Mutating a minibinder against ribosomal protein uL22

The starting design is a 75-residue minibinder that lays its first strand alongside a strand of its target, the bacterial large ribosomal subunit protein uL22. All structures and binding effects described here are computed, and it would take experiments to confirm them.

Target sequence: MEAYAIHKNALIKPRLARMTMDLIRGKDVETARGILENTNTKASRLILKVLNSAVANAVNNNGANESELRISECYINPGPVYKRIKFASRGNVDRHDKRSSHITVKVTDDAKGVK

Starting binder sequence: SDEMMRIFDRVLAKAEELLGIRDPNQEILAMLRKEKDGNYVVIADLKLPETGETVRYKFIFDKNENFLKLERVPQ

Here is the predicted structure of the unmutated complex.
Amino acid sequence: MEAYAIHKNALIKPRLARMTMDLIRGKDVETARGILENTNTKASRLILKVLNSAVANAVNNNGANESELRISECYINPGPVYKRIKFASRGNVDRHDKRSSHITVKVTDDAKGVK
Amino acid sequence: SDEMMRIFDRVLAKAEELLGIRDPNQEILAMLRKEKDGNYVVIADLKLPETGETVRYKFIFDKNENFLKLERVPQ
Repeated sequence: MEAYAIHKNALIKPRLARMTMDLIRGKDVETARGILENTNTKASRLILKVLNSAVANAVNNNGANESELRISECYINPGPVYKRIKFASRGNVDRHDKRSSHITVKVTDDAKGVK
Repeated sequence: SDEMMRIFDRVLAKAEELLGIRDPNQEILAMLRKEKDGNYVVIADLKLPETGETVRYKFIFDKNENFLKLERVPQ
């Protein structure tokens, strides 16, 4: 059984999101939540929201036992870059590009193909 | 996966058609699954253009990726 969640166009830099995502890759849900809750950054809060959505999707769809779920896939893809230019003194421009990310988390209760 | 991204693109098309949502770059949190009967279910939080409020919608597509139903659901 597999359940997905995605946060498309999240306003977080992909590099920062990947650093946090790497902490939880392959973990069970309980462990991953603990890690994210103790990290307490914008990235950890966004990823936690996506993880919780994937878990709710698994539990509501299949009656899955939350204690048996683990992260089977998780990744960050770069999203749009929002170009922002402000006029600065002497005709210079300040670039304030905002980067975005697509945050994907997939959870499963399957053994890692052991059978 | 390409399959789920196709379904998500269809969700965006239906959101434009039925809800007037025209900005494909808005932030969207979505849950996606394929049910036992082959139907696709997508629950997405979408920002309404007239109010700015985020409202949760459920989109259902059949196994052939044809739109079946849109309903508002509680957050």

The binder's Ile28, Ala30 and Leu32 pair, backbone to backbone, with the target's Lys8, Ile6 and Tyr4. The alternating binder residues, Leu29, Met31 and Arg33, reach toward a helical surface of the target carrying Lys49, Ser53, Asn57 and Asn61. The loop leading into the binder's strand meets target His7, Asn9 and Leu11, while Phe8 in the binder's first helix rests against target Lys8. Each new design is compared with the reference, the best design up to that point.

What does Ile28Thr do to a strand position that holds target Lys8 through a backbone hydrogen bond? Predicted binding is about the same, and the reference stays. Threonine keeps the bond, which needs no particular side chain. Binder Met5 also gains a contact with Lys8 and binder Asp9 forms a salt bridge to it, without an evident net benefit.

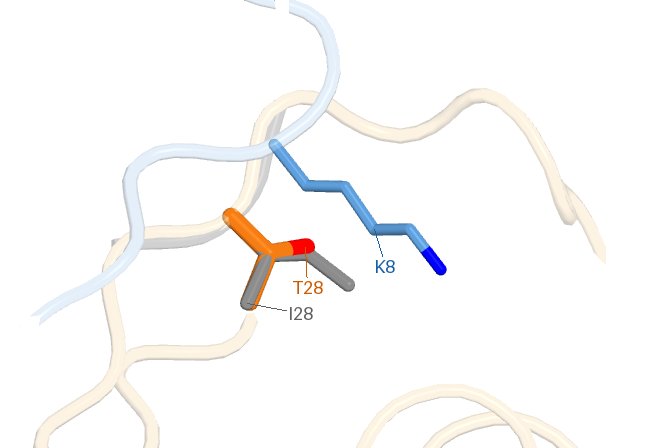
Ile28Thr beside target Lys8, with the old side chain in gray, the new one in orange and target residues in blue. Only one of the repeated predictions is pictured each time, with dashes for its possible hydrogen bonds; the description keeps to bonds found in a majority of the models.

How does Ile28Val fare at the same position opposite Lys8? Predicted affinity is essentially unchanged, so isoleucine remains. The backbone bond persists, and valine, a branched residue well suited to strands, probably does much the same job with one carbon fewer.

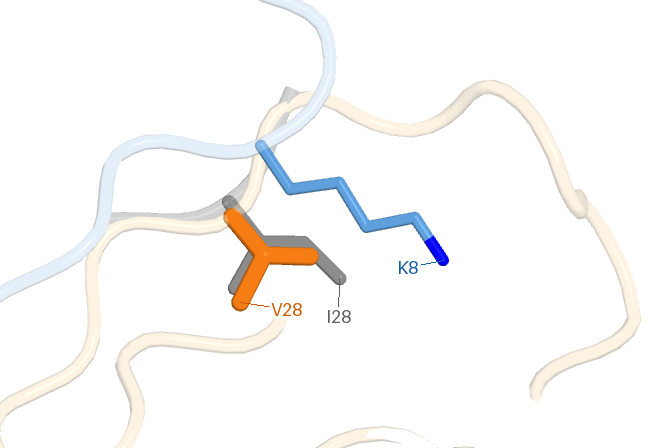
Ile28Val next to target Lys8.

What about Glu27Ile, at a loop residue that hydrogen-bonds to target His7 and touches Leu11? The design underperforms badly in silico, and no reliable bound arrangement emerges. Isoleucine cannot supply a side-chain hydrogen bond, so losing the polar link to His7 is a plausible cause.

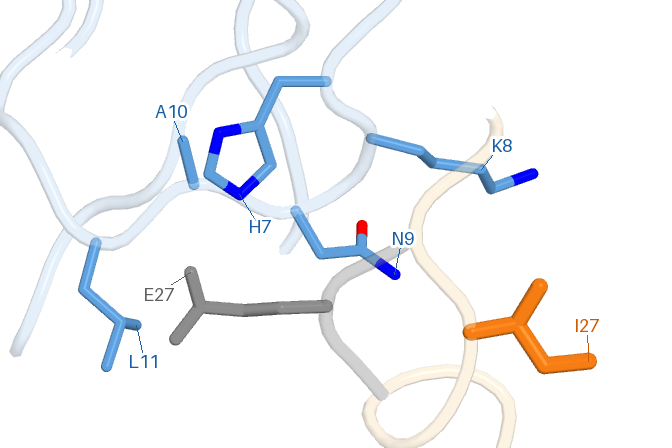
Glu27Ile laid onto the earlier design's pose, with target His7, Lys8, Asn9, Ala10 and Leu11.

Binder Ala30 pairs its backbone with target Ile6, so what follows from Ala30Ile? Predicted binding is much weaker, and the binder's placement becomes uncertain. The larger, branched side chain may not fit where the two strands come together.

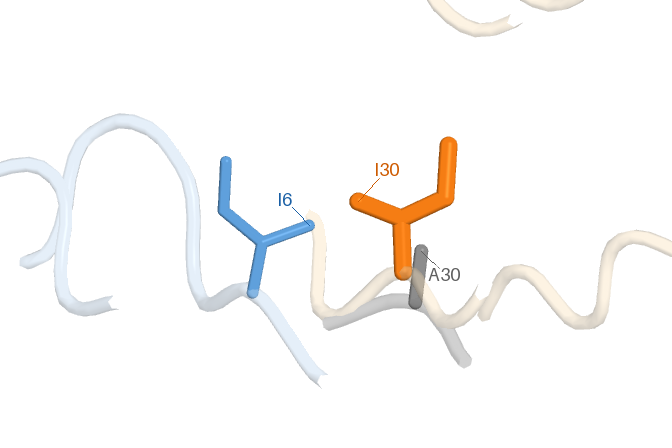
Ala30Ile superimposed on the earlier design's pose, next to target Ile6.

What happens with Asn25Trp, where the loop's asparagine only grazes target Asn9, Pro80 and Tyr82? The modelled interaction gets stronger, and this design becomes the reference. Trp25 lies against Pro80, Val81 and Tyr82 and makes backbone hydrogen bonds to Asn9 and Tyr82. Its broad ring probably covers a largely nonpolar patch that asparagine is too small and polar to use.

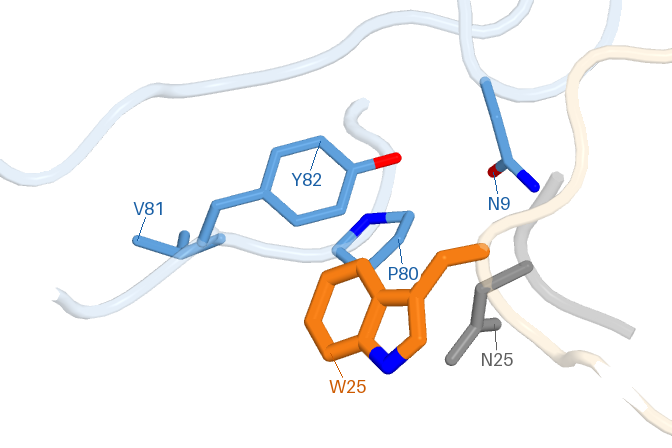
Asn25Trp with target Asn9, Pro80, Val81 and Tyr82.

With Trp25 in place, what does Leu29Met change where leucine sits against target His7 and Lys49? The mutation is predicted to be harmless but no real help, and it is not kept. Methionine retains both contacts and also reaches target Val50. Its greater flexibility may offset the extra packing.

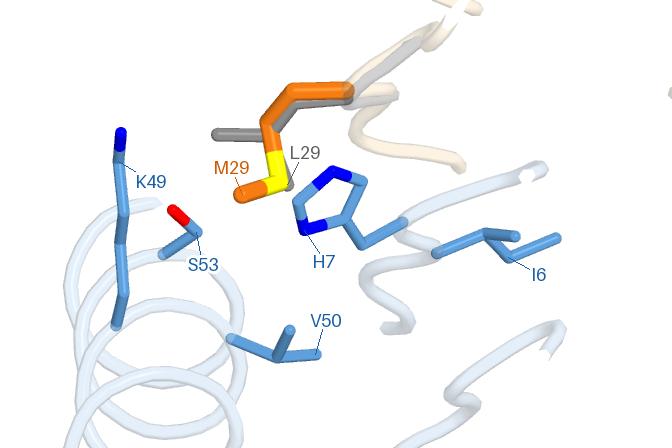
Leu29Met among target Ile6, His7, Lys49, Val50 and Ser53.

And Leu29Tyr, which offers His7 and Lys49 a ring in place of leucine? Predicted affinity is far lower. Tyrosine nevertheless touches His7, Lys49, Val50 and Ser53, and hydrogen-bonds to Ser53 and the backbone of Lys49. These contacts do not explain the loss, though a rigid ring might strain the neighboring strand pairing.

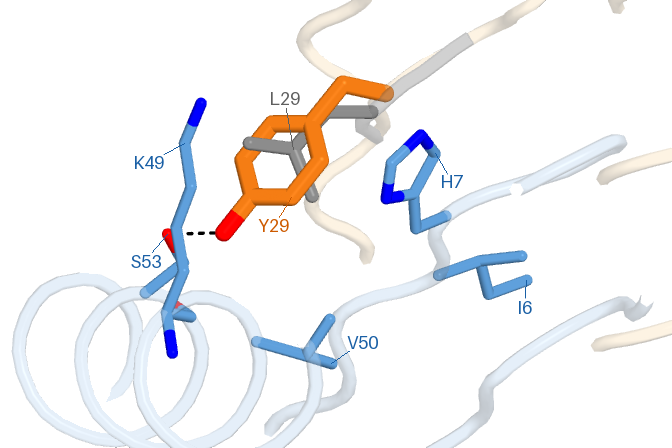
Leu29Tyr with target Ile6, His7, Lys49, Val50 and Ser53.

Further along the strand, Arg33 hydrogen-bonds to target Asn57 and leans on Asn61. How does Arg33Lys compare? It underperforms by a wide margin in silico. Lysine bonds to the backbone of Asn61 in place of both earlier contacts, which suggests that positive charge alone is not what this site rewards.

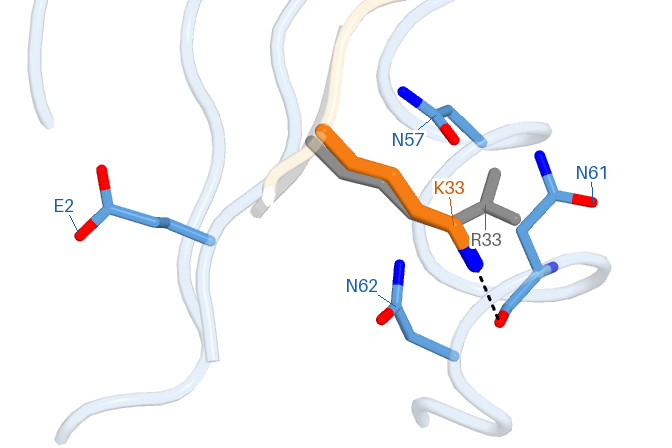
Arg33Lys near target Glu2, Asn57, Asn61 and Asn62.

Leu32 nestles against target Tyr4 and Ile6 while its backbone bonds to Tyr4 and Asn57. What is the effect of Leu32Phe? The modelled interaction gets much weaker, leaving no trustworthy pose. Phenylalanine is also hydrophobic, so its larger, flatter shape is the likely difficulty.

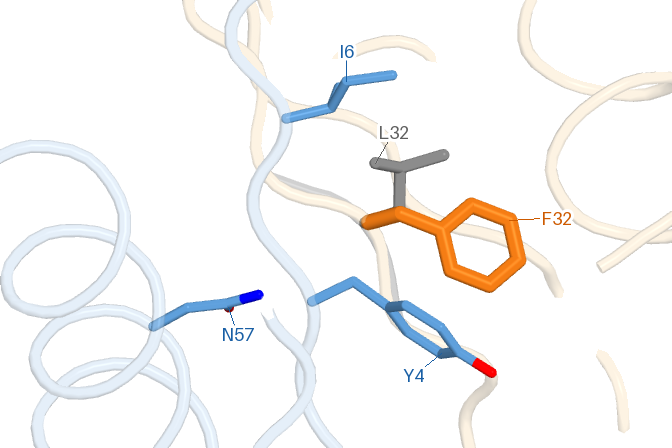
Leu32Phe with target Tyr4, Ile6 and Asn57.

What does the same swap do as Leu29Phe, at the leucine touching target His7 and Lys49? Predicted binding is weaker. The ring keeps those contacts and adds Val50 and Ser53, so again more contact brings no gain. Since methionine is tolerated and both aromatic residues lose ground, rigid bulk seems unwelcome here.

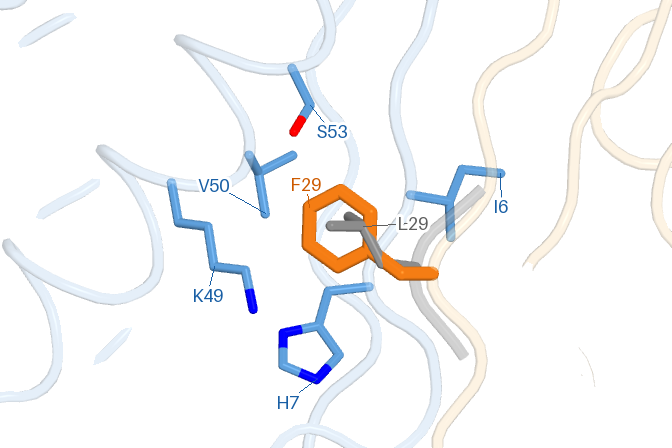
Leu29Phe among target Ile6, His7, Lys49, Val50 and Ser53.

Back in the loop, Pro24 makes a backbone hydrogen bond to target Asn9. Where does Pro24Trp lead? It is predicted to be very harmful. The bond survives and binder Glu27 gains packing against target His7, so the contacts offer no explanation. Proline's restricted backbone may help hold the loop in shape.

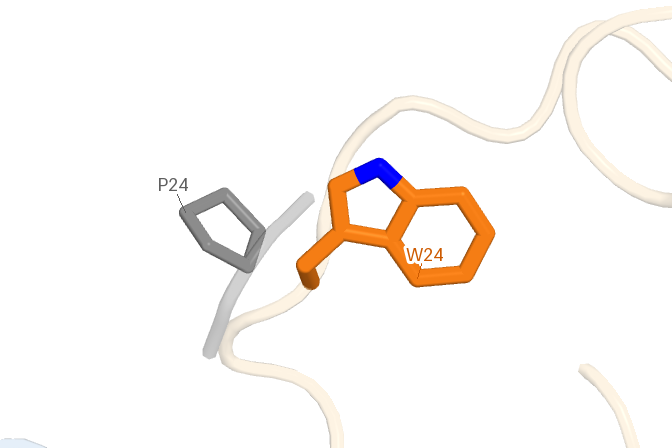
Pro24Trp, with no target residue close enough to be drawn.

What if Leu32Glu puts a charge where leucine meets target Tyr4 and Ile6? Predicted affinity is much lower, and the binder cannot be placed with confidence. A carboxylate is costly to pull out of water, and these largely nonpolar neighbors probably offer little in return.

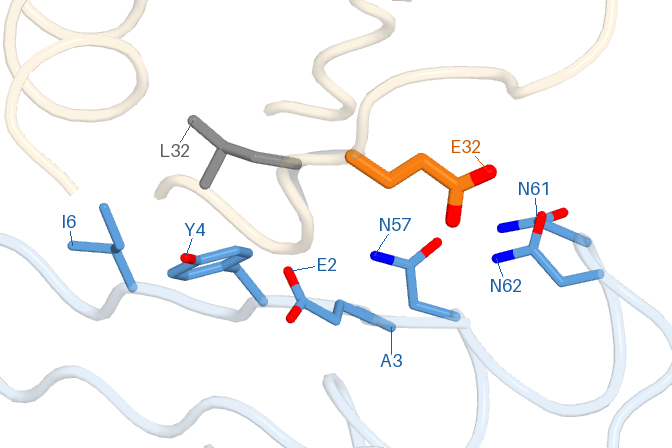
Leu32Glu laid onto the earlier design's pose, with target residues including Tyr4, Ile6 and Asn57.

And if Leu32Ala presents a small nonpolar side chain to the same two residues? This design heavily underperforms in silico, also without a dependable pose. A lone methyl group presumably leaves empty the space that leucine fills.

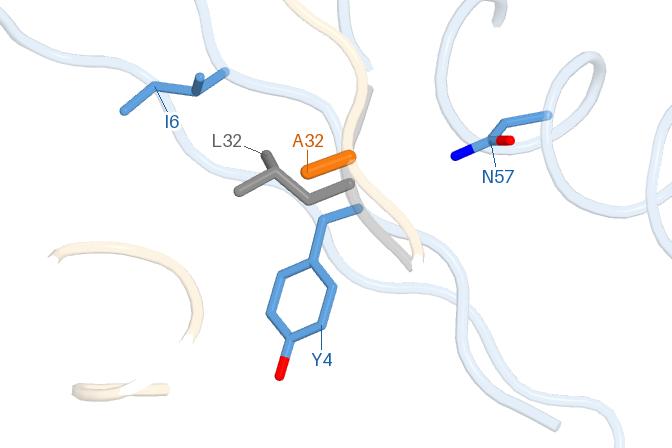
Leu32Ala beside target Tyr4, Ile6 and Asn57.

How does the loop take Gln26Phe, at a residue whose backbone bonds to target Asn9? Predicted binding is far weaker, and no convincing complex forms in the model. A backbone contact does not explain why the side chain matters, but phenylalanine might shift the loop's conformation.

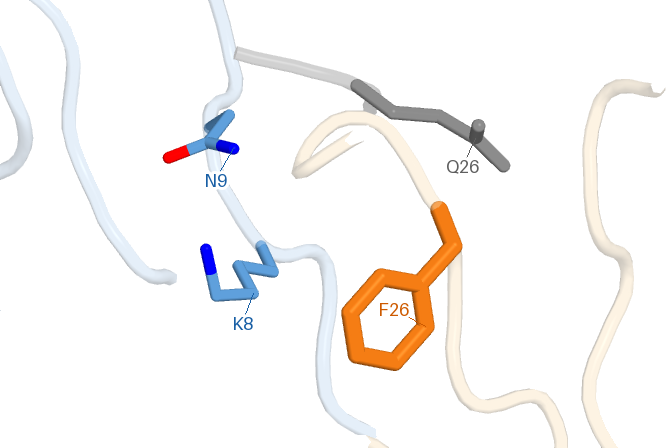
Gln26Phe overlaid on the earlier design's pose, near target Lys8 and Asn9.

In the binder's first helix, Leu12 touches target Lys8. What comes of Leu12Tyr? The mutation is predicted to be very harmful, and the bound position is unresolved. The longer ring may disturb how the helix sits against the target or the rest of the binder.

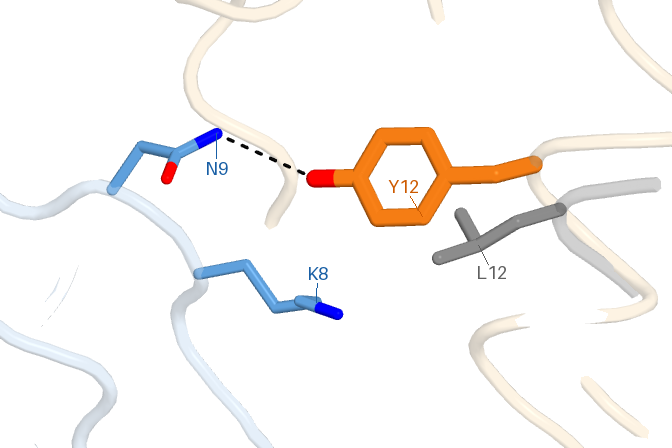
Leu12Tyr with target Lys8 and Asn9.

What does Arg33Phe do in place of arginine's hydrogen bond to target Asn57 and contact with Asn61? It outperforms the reference in silico and is carried forward along with Trp25. Phe33 gives up the hydrogen bond and rests against Asn61 and Asn62. Flat amide groups can pack well against an aromatic ring, which may be why phenylalanine suits this polar spot. Arginine also has a flat end group, whereas lysine has none.

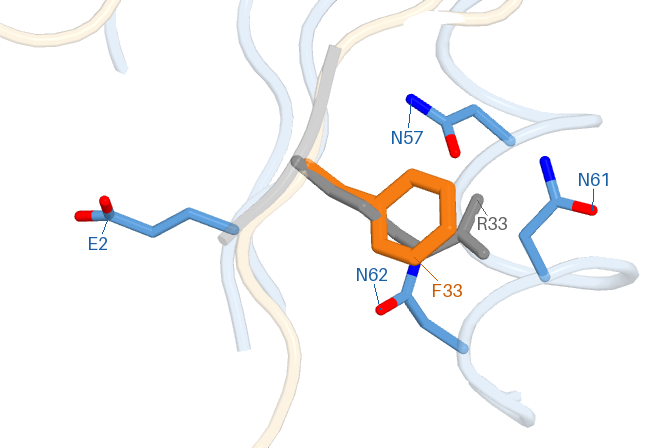
Arg33Phe near target Glu2, Asn57, Asn61 and Asn62.

On this new reference, how does Leu32Ile fare, moving just one branch of the side chain that meets target Tyr4 and Ile6? The modelled interaction gets much weaker. Both backbone bonds remain and binder Phe33 gains a contact with target Asn57, but the packing of position 32 against Tyr4 and Ile6 disappears. As the other substitutions here suggest, leucine's particular shape appears to matter.

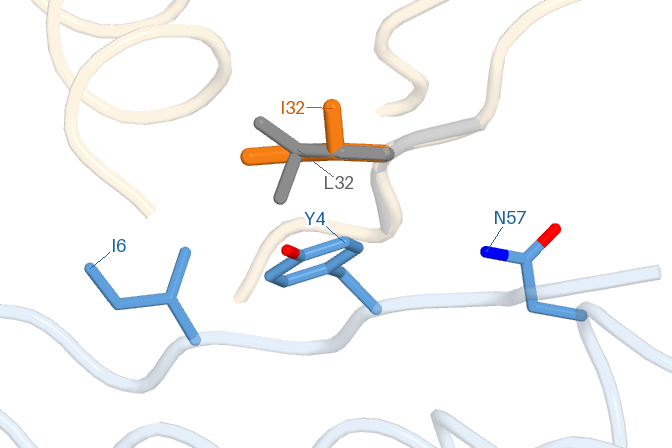
Leu32Ile with target Tyr4, Ile6 and Asn57.

What does Ile28Thr do now that isoleucine both bonds to the backbone of target Lys8 and packs against that residue? Predicted affinity is far lower. Threonine keeps the bond but loses the packing. That contact is absent from the starting design, which may be why the same mutation is neutral there.

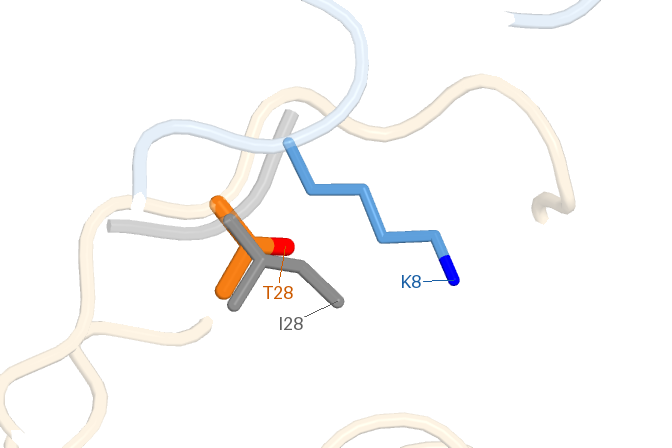
Ile28Thr in the later design, beside target Lys8.

The best design overall is Asn25Trp/Arg33Phe, with much stronger predicted binding than the start and a confidently modelled interface.

Final binder sequence: SDEMMRIFDRVLAKAEELLGIRDPWQEILAMLFKEKDGNYVVIADLKLPETGETVRYKFIFDKNENFLKLERVPQ

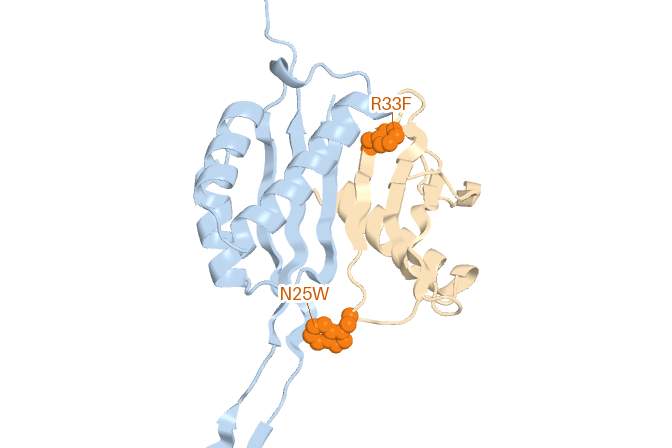
The final complex, with the target in pale blue, the binder in pale orange and the side chains of Trp25 and Phe33 as orange spheres.

The predictions favor a binder that pairs its backbone at positions 28, 30 and 32 with target Lys8, Ile6 and Tyr4, and has an aromatic residue near each end of that strand: tryptophan at 25 against target Pro80, Val81 and Tyr82, and phenylalanine at 33 against target Asn61 and Asn62. Between them, they favor glutamate at 27 for its hydrogen bond to target His7, isoleucine at 28, leucine or methionine at 29, a small alanine at 30 and specifically leucine at 32.

They argue against aromatic replacements at binder positions 12, 24, 26, 29 and 32, lysine at 33, and threonine at 28 once Trp25 and Phe33 are present. In these models, added bulk pays off at two sites flanking the paired strand, while the middle prefers the close fit it already has.